The target is a subtilisin inhibitor domain-containing protein from Streptomyces laurentii.

Target sequence: MTLFSSPRTALSRLLLPAAALLLTVPAAPAHASGNWVQATVTDATGGSTTARLTCSPPQGHPHAAEACKQLAAVQGQISAIPADTSVSCGAVYDPVTASASGVWDGHRITYKKTFSNACLMRASTRAVFALDA

Starting binder sequence: NRIIRIIIKFIKRVYKMIKKMIEGYKFYKKNPDQYKGWTKKQIFKEFKKNFKKQFKKELKKFLKELA

Structure prediction before any mutation:
Amino acid sequence: MTLFSSPRTALSRLLLPAAALLLTVPAAPAHASGNWVQATVTDATGGSTTARLTCSPPQGHPHAAEACKQLAAVQGQISAIPADTSVSCGAVYDPVTASASGVWDGHRITYKKTFSNACLMRASTRAVFALDA
Amino acid sequence: NRIIRIIIKFIKRVYKMIKKMIEGYKFYKKNPDQYKGWTKKQIFKEFKKNFKKQFKKELKKFLKELA
């Protein structure tokens, strides 16, 4: 009685290996979904600096640990980083463009904003776009 | 010939500085949030100050090239 129900379950087992293969694909995103951000700063002359920040472990960025901490606090939403109000910046016009793309907690993130100058960029984005050594 | 080229280079650099100042004013108008805590008068004064500083630098470079 119970043994004959097992043959139908055995046929379902053959289909389960195929379904298991589909489920194993998500396991790769856990390694590939490590938090990372590629950050670029472009100056007024068109010169640019790029760093690829990883966060497990923090690497590839002049201030990797600090940048990762700041991003974690806002779930990778660079626009949500609290500005550093202790910094006094002049109204100098020497524009810089901060741009970034990456993956944070399995979600793609993008960012792009032009600031009047580098001081305002650093005050607004903290360590994330601090790409100078 | 050489003196004329040095004069033309200086005029081009000054023209570029004027264009940058105009771009800065346009940027200020489009992005007032980046100038929080600044009055219009303070911003104009700061743009003028930065222009004068850069002009003095370019003038010094020009005079050095003539020597």

All structures and binding outcomes here are computed predictions, and none has been measured.

## Trial 1

Problem: Does E46R, in the binder's second helix, damage the interface with the target?

Solution: Yes, predicted binding suffers badly. E46 rests against target A91, whereas the arginine variant cannot be placed on the target with confidence. The longer side chain or the reversed charge may be responsible, but that contact does not tell us which. We keep the starting design.

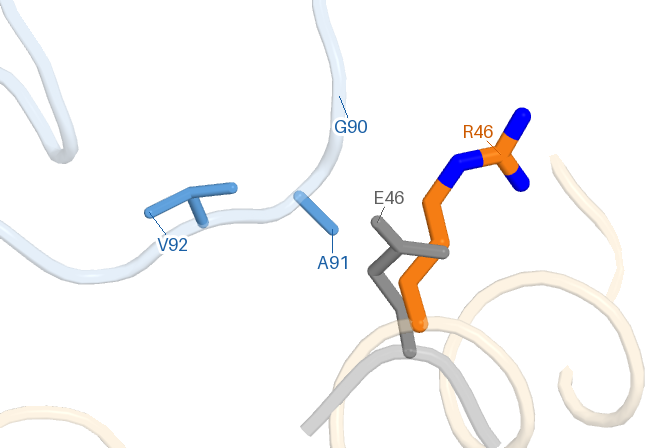
E46R beside target G90, A91 and V92, with the old side chain gray, the new one orange and target residues blue. Each close-up shows one of several predicted models, with close polar atoms joined by dashes; some don't hold up in repeat predictions, and the text doesn't count them.

## Trial 2

Problem: Should F47N, also in the second helix, be considered a downgrade from the best design so far?

Solution: Yes, it is a predicted downgrade, and we drop it. F47 only grazes target A91 and Y93. Asparagine packs against G90 and A91 and hydrogen-bonds to the A91 backbone, but the binder shifts. Despite some new contacts elsewhere, binder K20, F27 and E46 lose their packing on target Y93, T114 and A91, respectively. In this setting, the rearrangement seems to cost more than it gains.

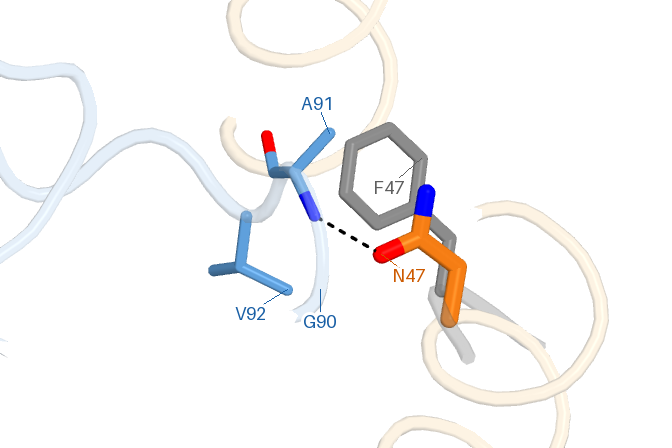
F47N with target G90, A91 and V92.

## Trial 3

Problem: Would W38F, in the loop between the binder's helices, help or hurt the interaction?

Solution: Neither, really, according to the prediction. Tryptophan covers target G90 and A91, while phenylalanine keeps only G90. A smaller aromatic ring appears sufficient against these small residues. With no clear gain, the change is not kept.

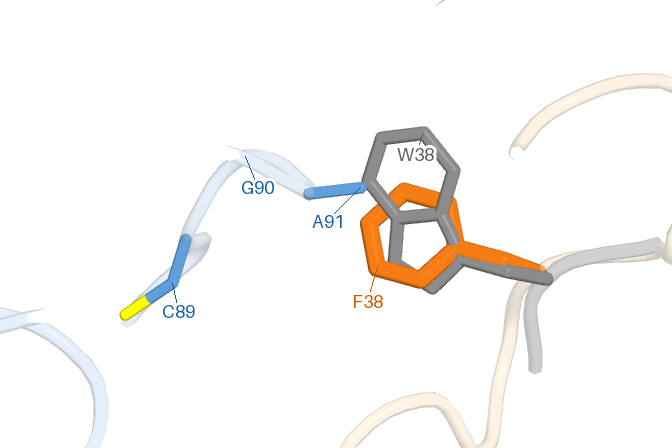
W38F with target C89, G90 and A91.

## Trial 4

Problem: Suppose we introduce Q34L in the same loop. What happens to binding?

Solution: Predicted binding falls sharply, so Q34 stays. Glutamine hydrogen-bonds to the backbone of target T114 and S116 and lies against F115, at the end of a strand. With leucine, no reliable complex emerges. Its side chain can pack but cannot hydrogen-bond, which suggests that the amide is an anchor.

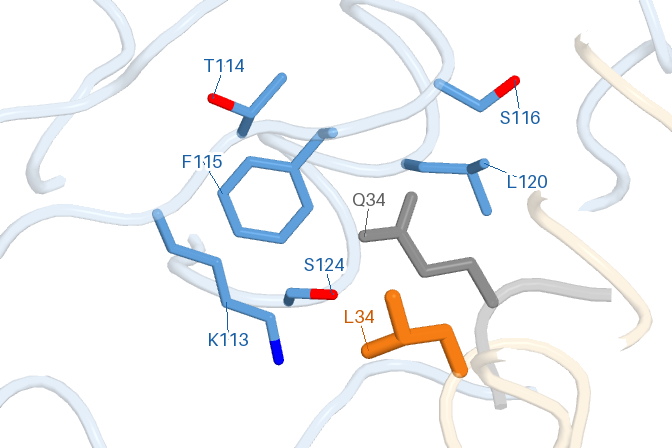
Q34L with target K113 through S116, L120 and S124.

## Trial 5

Problem: Do K20Q in the first helix, W38F in the loop and K48I in the second helix together damage the interface?

Solution: Yes, binding is expected to suffer, and the set is dropped. K20 packs on target Y93 and forms a salt bridge with D94, while neutral glutamine merely brushes Y93. The ring at binder position 38 trades target G90 and A91 for C89, and position 48 makes no lasting contact either way. Since W38F alone is neutral, the lost salt bridge is a plausible cause, though it is not isolated here.

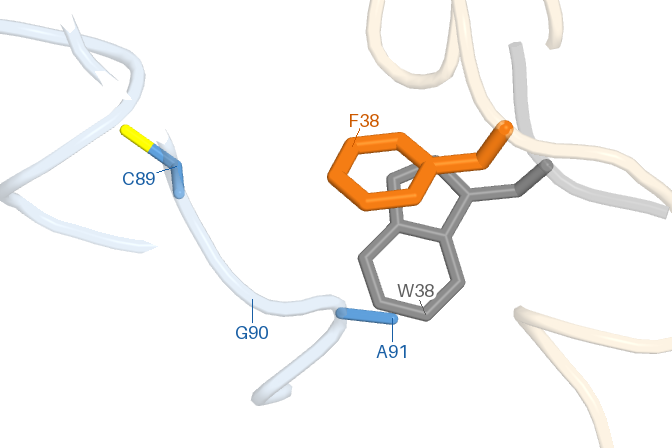
W38F with target C89, G90 and A91.

## Trial 6

Problem: Is the variant with G24D in the first helix, Q34A in the loop and F47E in the second helix a downgrade?

Solution: Yes, a large predicted downgrade, which we discard. Binder G24 and F47 both lie just within reach of target Y93, and the variant has no dependable placement. Alanine removes the amide that bonds to the target backbone, while the new acids could be awkward near Y93. We cannot separate these effects.

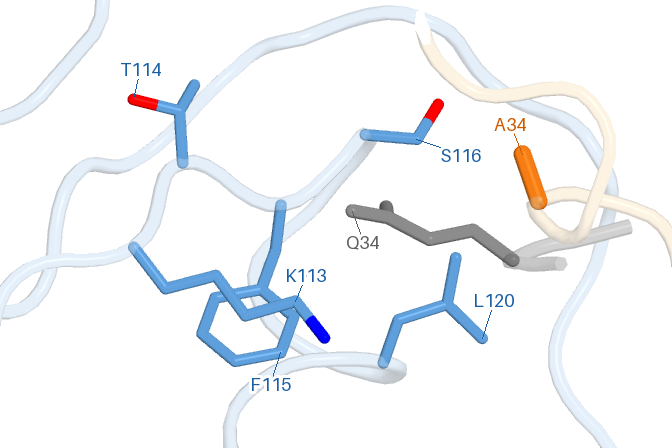
Q34A with target K113 through S116 and L120.

## Trial 7

Problem: Would F27T in the first helix, with E46A and F47M in the second, help or hurt?

Solution: They hurt greatly in the prediction and are not kept. F27 spans target Y93, T114, F115 and S116, while E46 rests on A91 and F47 makes only light contact. The variant's position is uncertain. Threonine is probably too small to cover the patch under F27, though the other changes may contribute.

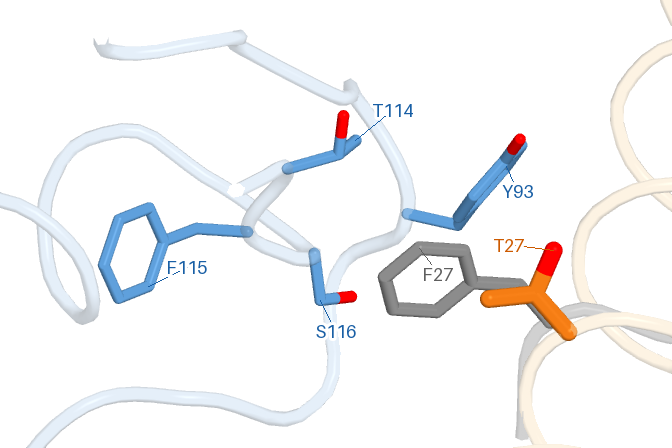
F27T with target Y93, T114, F115 and S116.

## Trial 8

Problem: Suppose we introduce F27V alone. What happens to binding?

Solution: Computed binding drops steeply, and F27 stays. The ring's packing from target Y93 across to F115 and S116 gives way to an unreliable placement. Valine is hydrophobic too, so this site apparently needs the reach or flat face of phenylalanine as well.

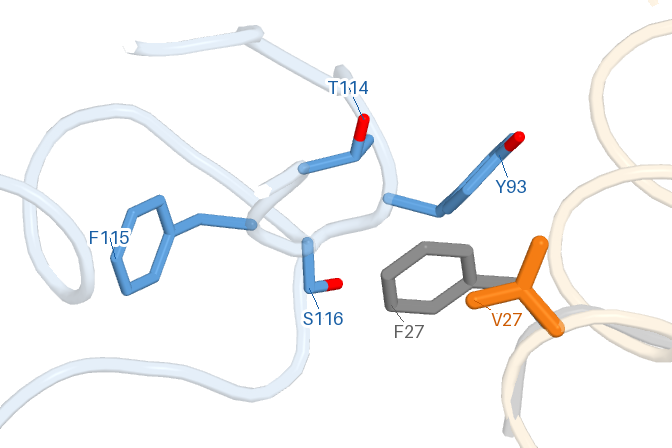
F27V with target Y93, T114, F115 and S116.

## Trial 9

Problem: Does Q34S, in the binder's loop, damage the interface?

Solution: Yes, binding is predicted to suffer, so we leave it out. Glutamine's bonds to the backbone of target T114 and S116 disappear, and serine only skims K113, F115 and S124. The binder shifts and finds other contacts, but K20 loses its salt bridge with target D94 and Y35 loses its hydrogen bond to target S116. Serine is polar, yet probably too short to stand in for glutamine.

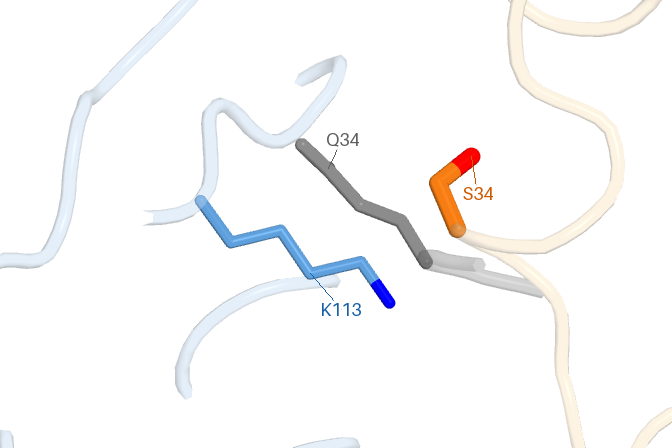
Q34S with target K113.

## Trial 10

Problem: Should F27A, Q34E and F47Y, spread across both helices and the loop, be considered a downgrade?

Solution: Yes, a severe one by prediction, and none is kept. No convincing complex is found. Alanine removes the ring lying on target Y93 and F115, and glutamate keeps glutamine's shape but cannot donate a side-chain hydrogen bond to the target backbone. Either could explain the result, leaving the effect of tyrosine unknown.

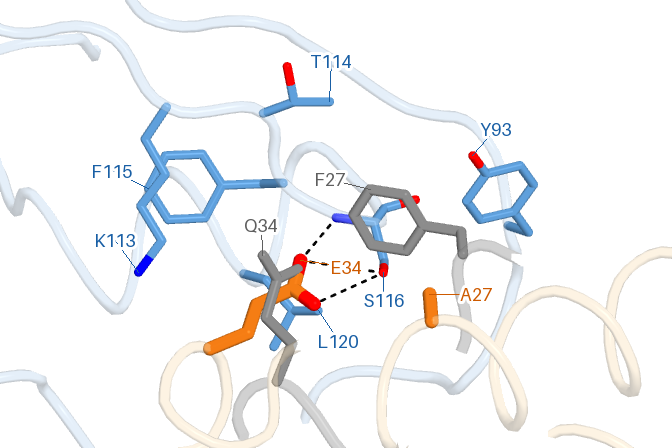
Q34E and F27A with target Y93, K113 through S116 and L120.

## Trial 11

Problem: Would Y35L in the loop, with E46M and F47Y in the second helix, help or hurt?

Solution: They are expected to hurt badly, and we discard them. Y35 packs on target A91 and hydrogen-bonds to S116, linking separate stretches of the target. Leucine lacks the hydroxyl for such a bond, and the other changes also alter the surface facing A91. With no trustworthy placement for the variant, we cannot assign the blame.

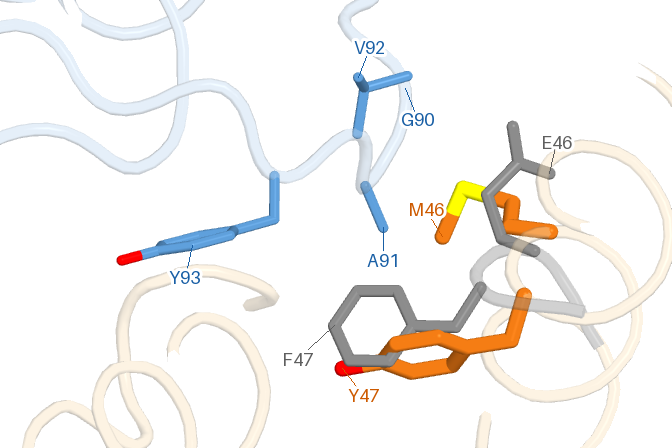
E46M and F47Y with target G90 through Y93.

## Trial 12

Problem: Suppose we introduce K20E in the first helix. What happens to binding?

Solution: Predicted binding decreases, so K20 stays. The salt bridge with target D94 is lost, contact with Y93 becomes faint, and binder E23 also stops packing on Y93. As with the glutamine in trial 5, removing the positive charge seems costly in this design, and an acid may also repel D94.

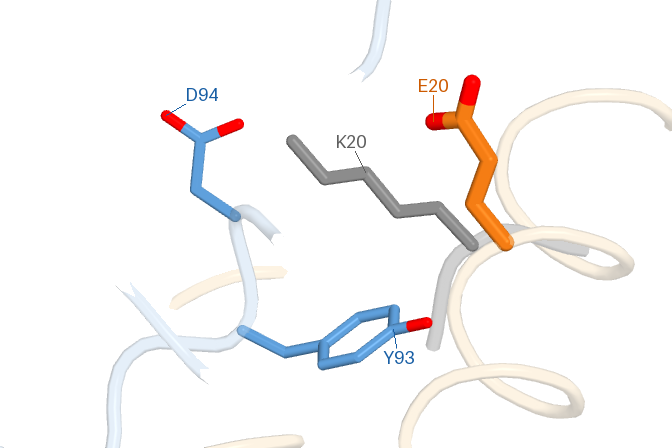
K20E with target Y93 and D94.

## Trial 13

Problem: Do E23K in the first helix, Q34K in the loop and N50Q in the second helix damage the interface?

Solution: Yes, modelled binding suffers heavily, and the set is dropped. E23 packs on target Y93, Q34 bonds to the target backbone and N50 just reaches V92; afterwards, the binder cannot be positioned reliably. Lysine cannot copy an amide's donor and acceptor pairing, and it would sit near target K113. That is a reasonable suspect, but it is not tested alone.

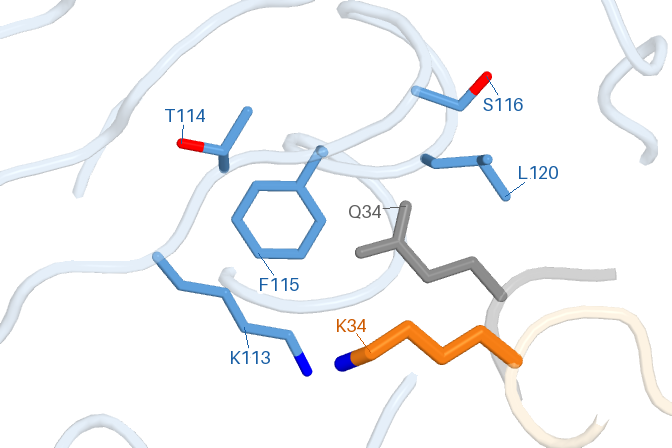
Q34K with target K113 through S116 and L120.

## Trial 14

Problem: Is Q34F, in the loop, a downgrade from the best design so far?

Solution: Yes, a major predicted downgrade, so it is not kept. A ring might pack on target F115, but it cannot replace glutamine's bonds to the T114 and S116 backbone, and no credible complex results. Together with leucine and serine, this suggests a need for both reach and hydrogen bonding.

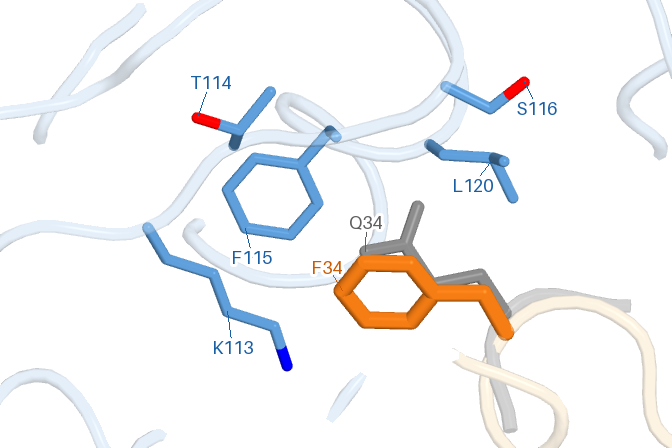
Q34F with target K113 through S116 and L120.

## Trial 15

Problem: Would W38F in the loop, with Q42E and N50F in the second helix, help or hurt?

Solution: They help greatly in the prediction, and all three enter the best design so far. Where N50 only brushed target V92, F50 packs against A44, Y93, D94 and P95. F38 keeps tryptophan's contacts with G90 and A91, and position 42 has no stable contact before or after. Binder E46 and F47 gain packing on target V92 and Y93, respectively, while K20 and E23 leave Y93 and the K20 salt bridge breaks. The added ring at position 50 is the likeliest source of the gain, although N50F is not tested alone.

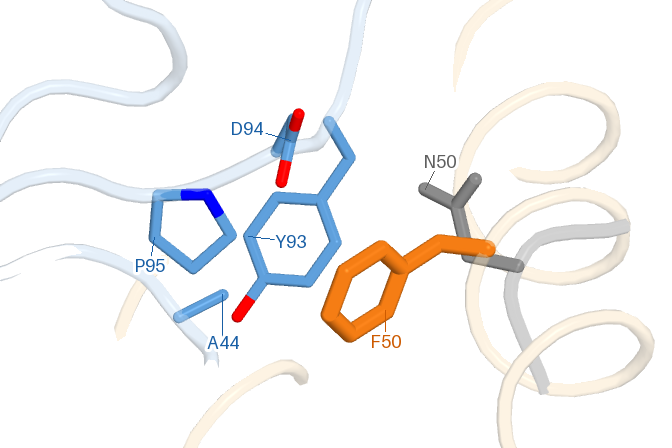
N50F with target A44, Y93, D94 and P95.

## Trial 16

Problem: Suppose we now introduce F50Y in the second helix. What happens to binding?

Solution: Predicted binding decreases sharply, and F50 stays. Tyrosine packs on the same target residues, A44, Y93, D94 and P95, so the contacts do not explain the loss. Perhaps its hydroxyl is poorly accommodated.

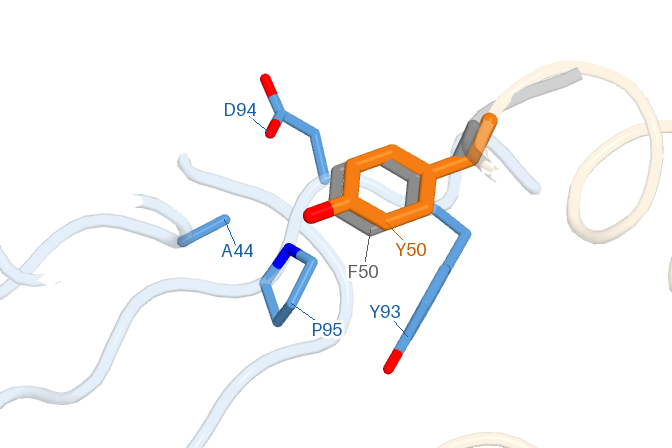
F50Y with target A44, Y93, D94 and P95.

## Trial 17

Problem: Does K20Q, in the first helix, damage the current interface?

Solution: No, binding is expected to hold, though without a gain we keep K20. Lysine now only grazes target A44, and glutamine makes no persistent contact. With the salt bridge to target D94 already gone, there is presumably little left to lose.

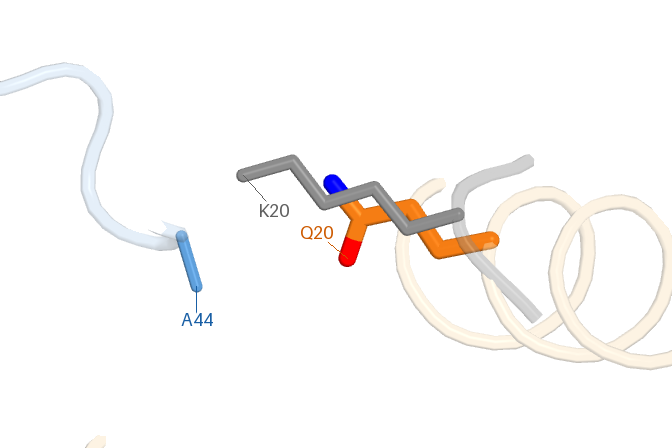
K20Q with target A44.

## Trial 18

Problem: Should G24D in the first helix, with F47M and F50V in the second, be considered a downgrade?

Solution: Yes, a steep predicted downgrade, which we discard. All three binder positions meet target Y93, G24 only lightly, and the variant has no reliable placement. Removing both rings while adding a charge plausibly undoes the packing around Y93, but the individual effects are unknown.

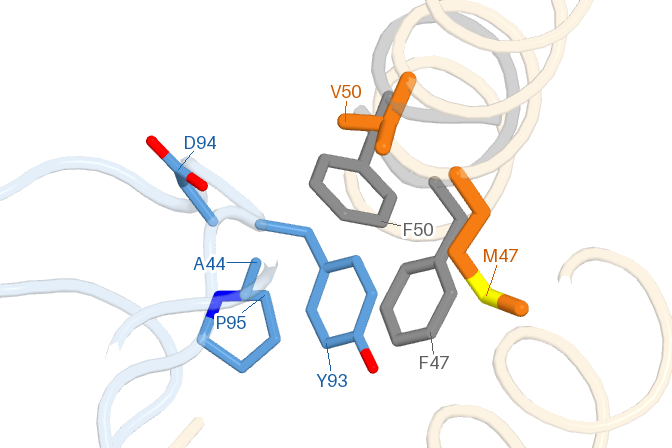
F50V and F47M with target A44, Y93, D94 and P95.

## Trial 19

Problem: Would F47N, in the second helix of the best design so far, help or hurt?

Solution: It is predicted to help, and we keep it. F47 packs on target Y93, whereas N47 hydrogen-bonds to the backbone of A91 and Y93 and packs on V92. Binder K20 and E23 return to Y93, and Y35 to A91, although F50 loses A44 and Y93, and E46 loses V92. The same change is unfavorable in trial 2, where the amide bonds only to A91. The changes from trial 15 apparently let it fit the target's loop better.

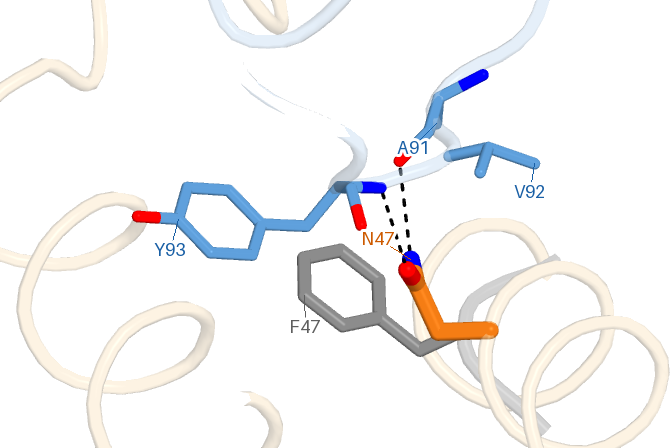
F47N with target A91, V92 and Y93.

## What this target wants

The best design overall carries W38F, Q42E, F47N and N50F. It has a confidently modelled interface and is predicted to bind far better than the start.

Final binder sequence: NRIIRIIIKFIKRVYKMIKKMIEGYKFYKKNPDQYKGFTKKEIFKENKKFFKKQFKKELKKFLKELA

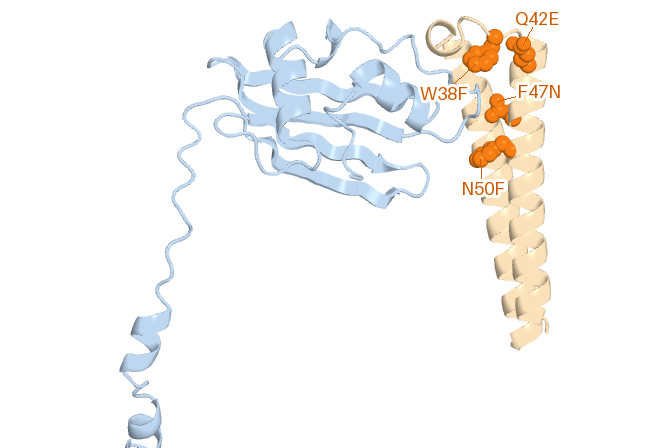
The whole final complex, with the target pale blue, the binder pale orange and side chains that differ from the start shown as orange spheres.

The predictions favor aromatic packing combined with amides that bond to the target's backbone. At target T114 through S116, they favor binder Q34 for its hydrogen bonds and F27 for a broad ring that also reaches Y93. Binder Y35 links target S116 to A91, though it is never changed alone.

Along the target loop from G90 to D94, they favor an aromatic at binder position 38, E46 against A91 and phenylalanine at position 50, which ends up on V92 and D94. Asparagine at position 47 is favored only in the design that already carries F38, E42 and F50.

The predictions argue against a small side chain at binder position 27, a hydrophobic or short one at 34, arginine at 46 and tyrosine at 50. They also disfavor an acid at position 20 while K20 pairs with target D94, although glutamine is tolerated once that pairing is gone.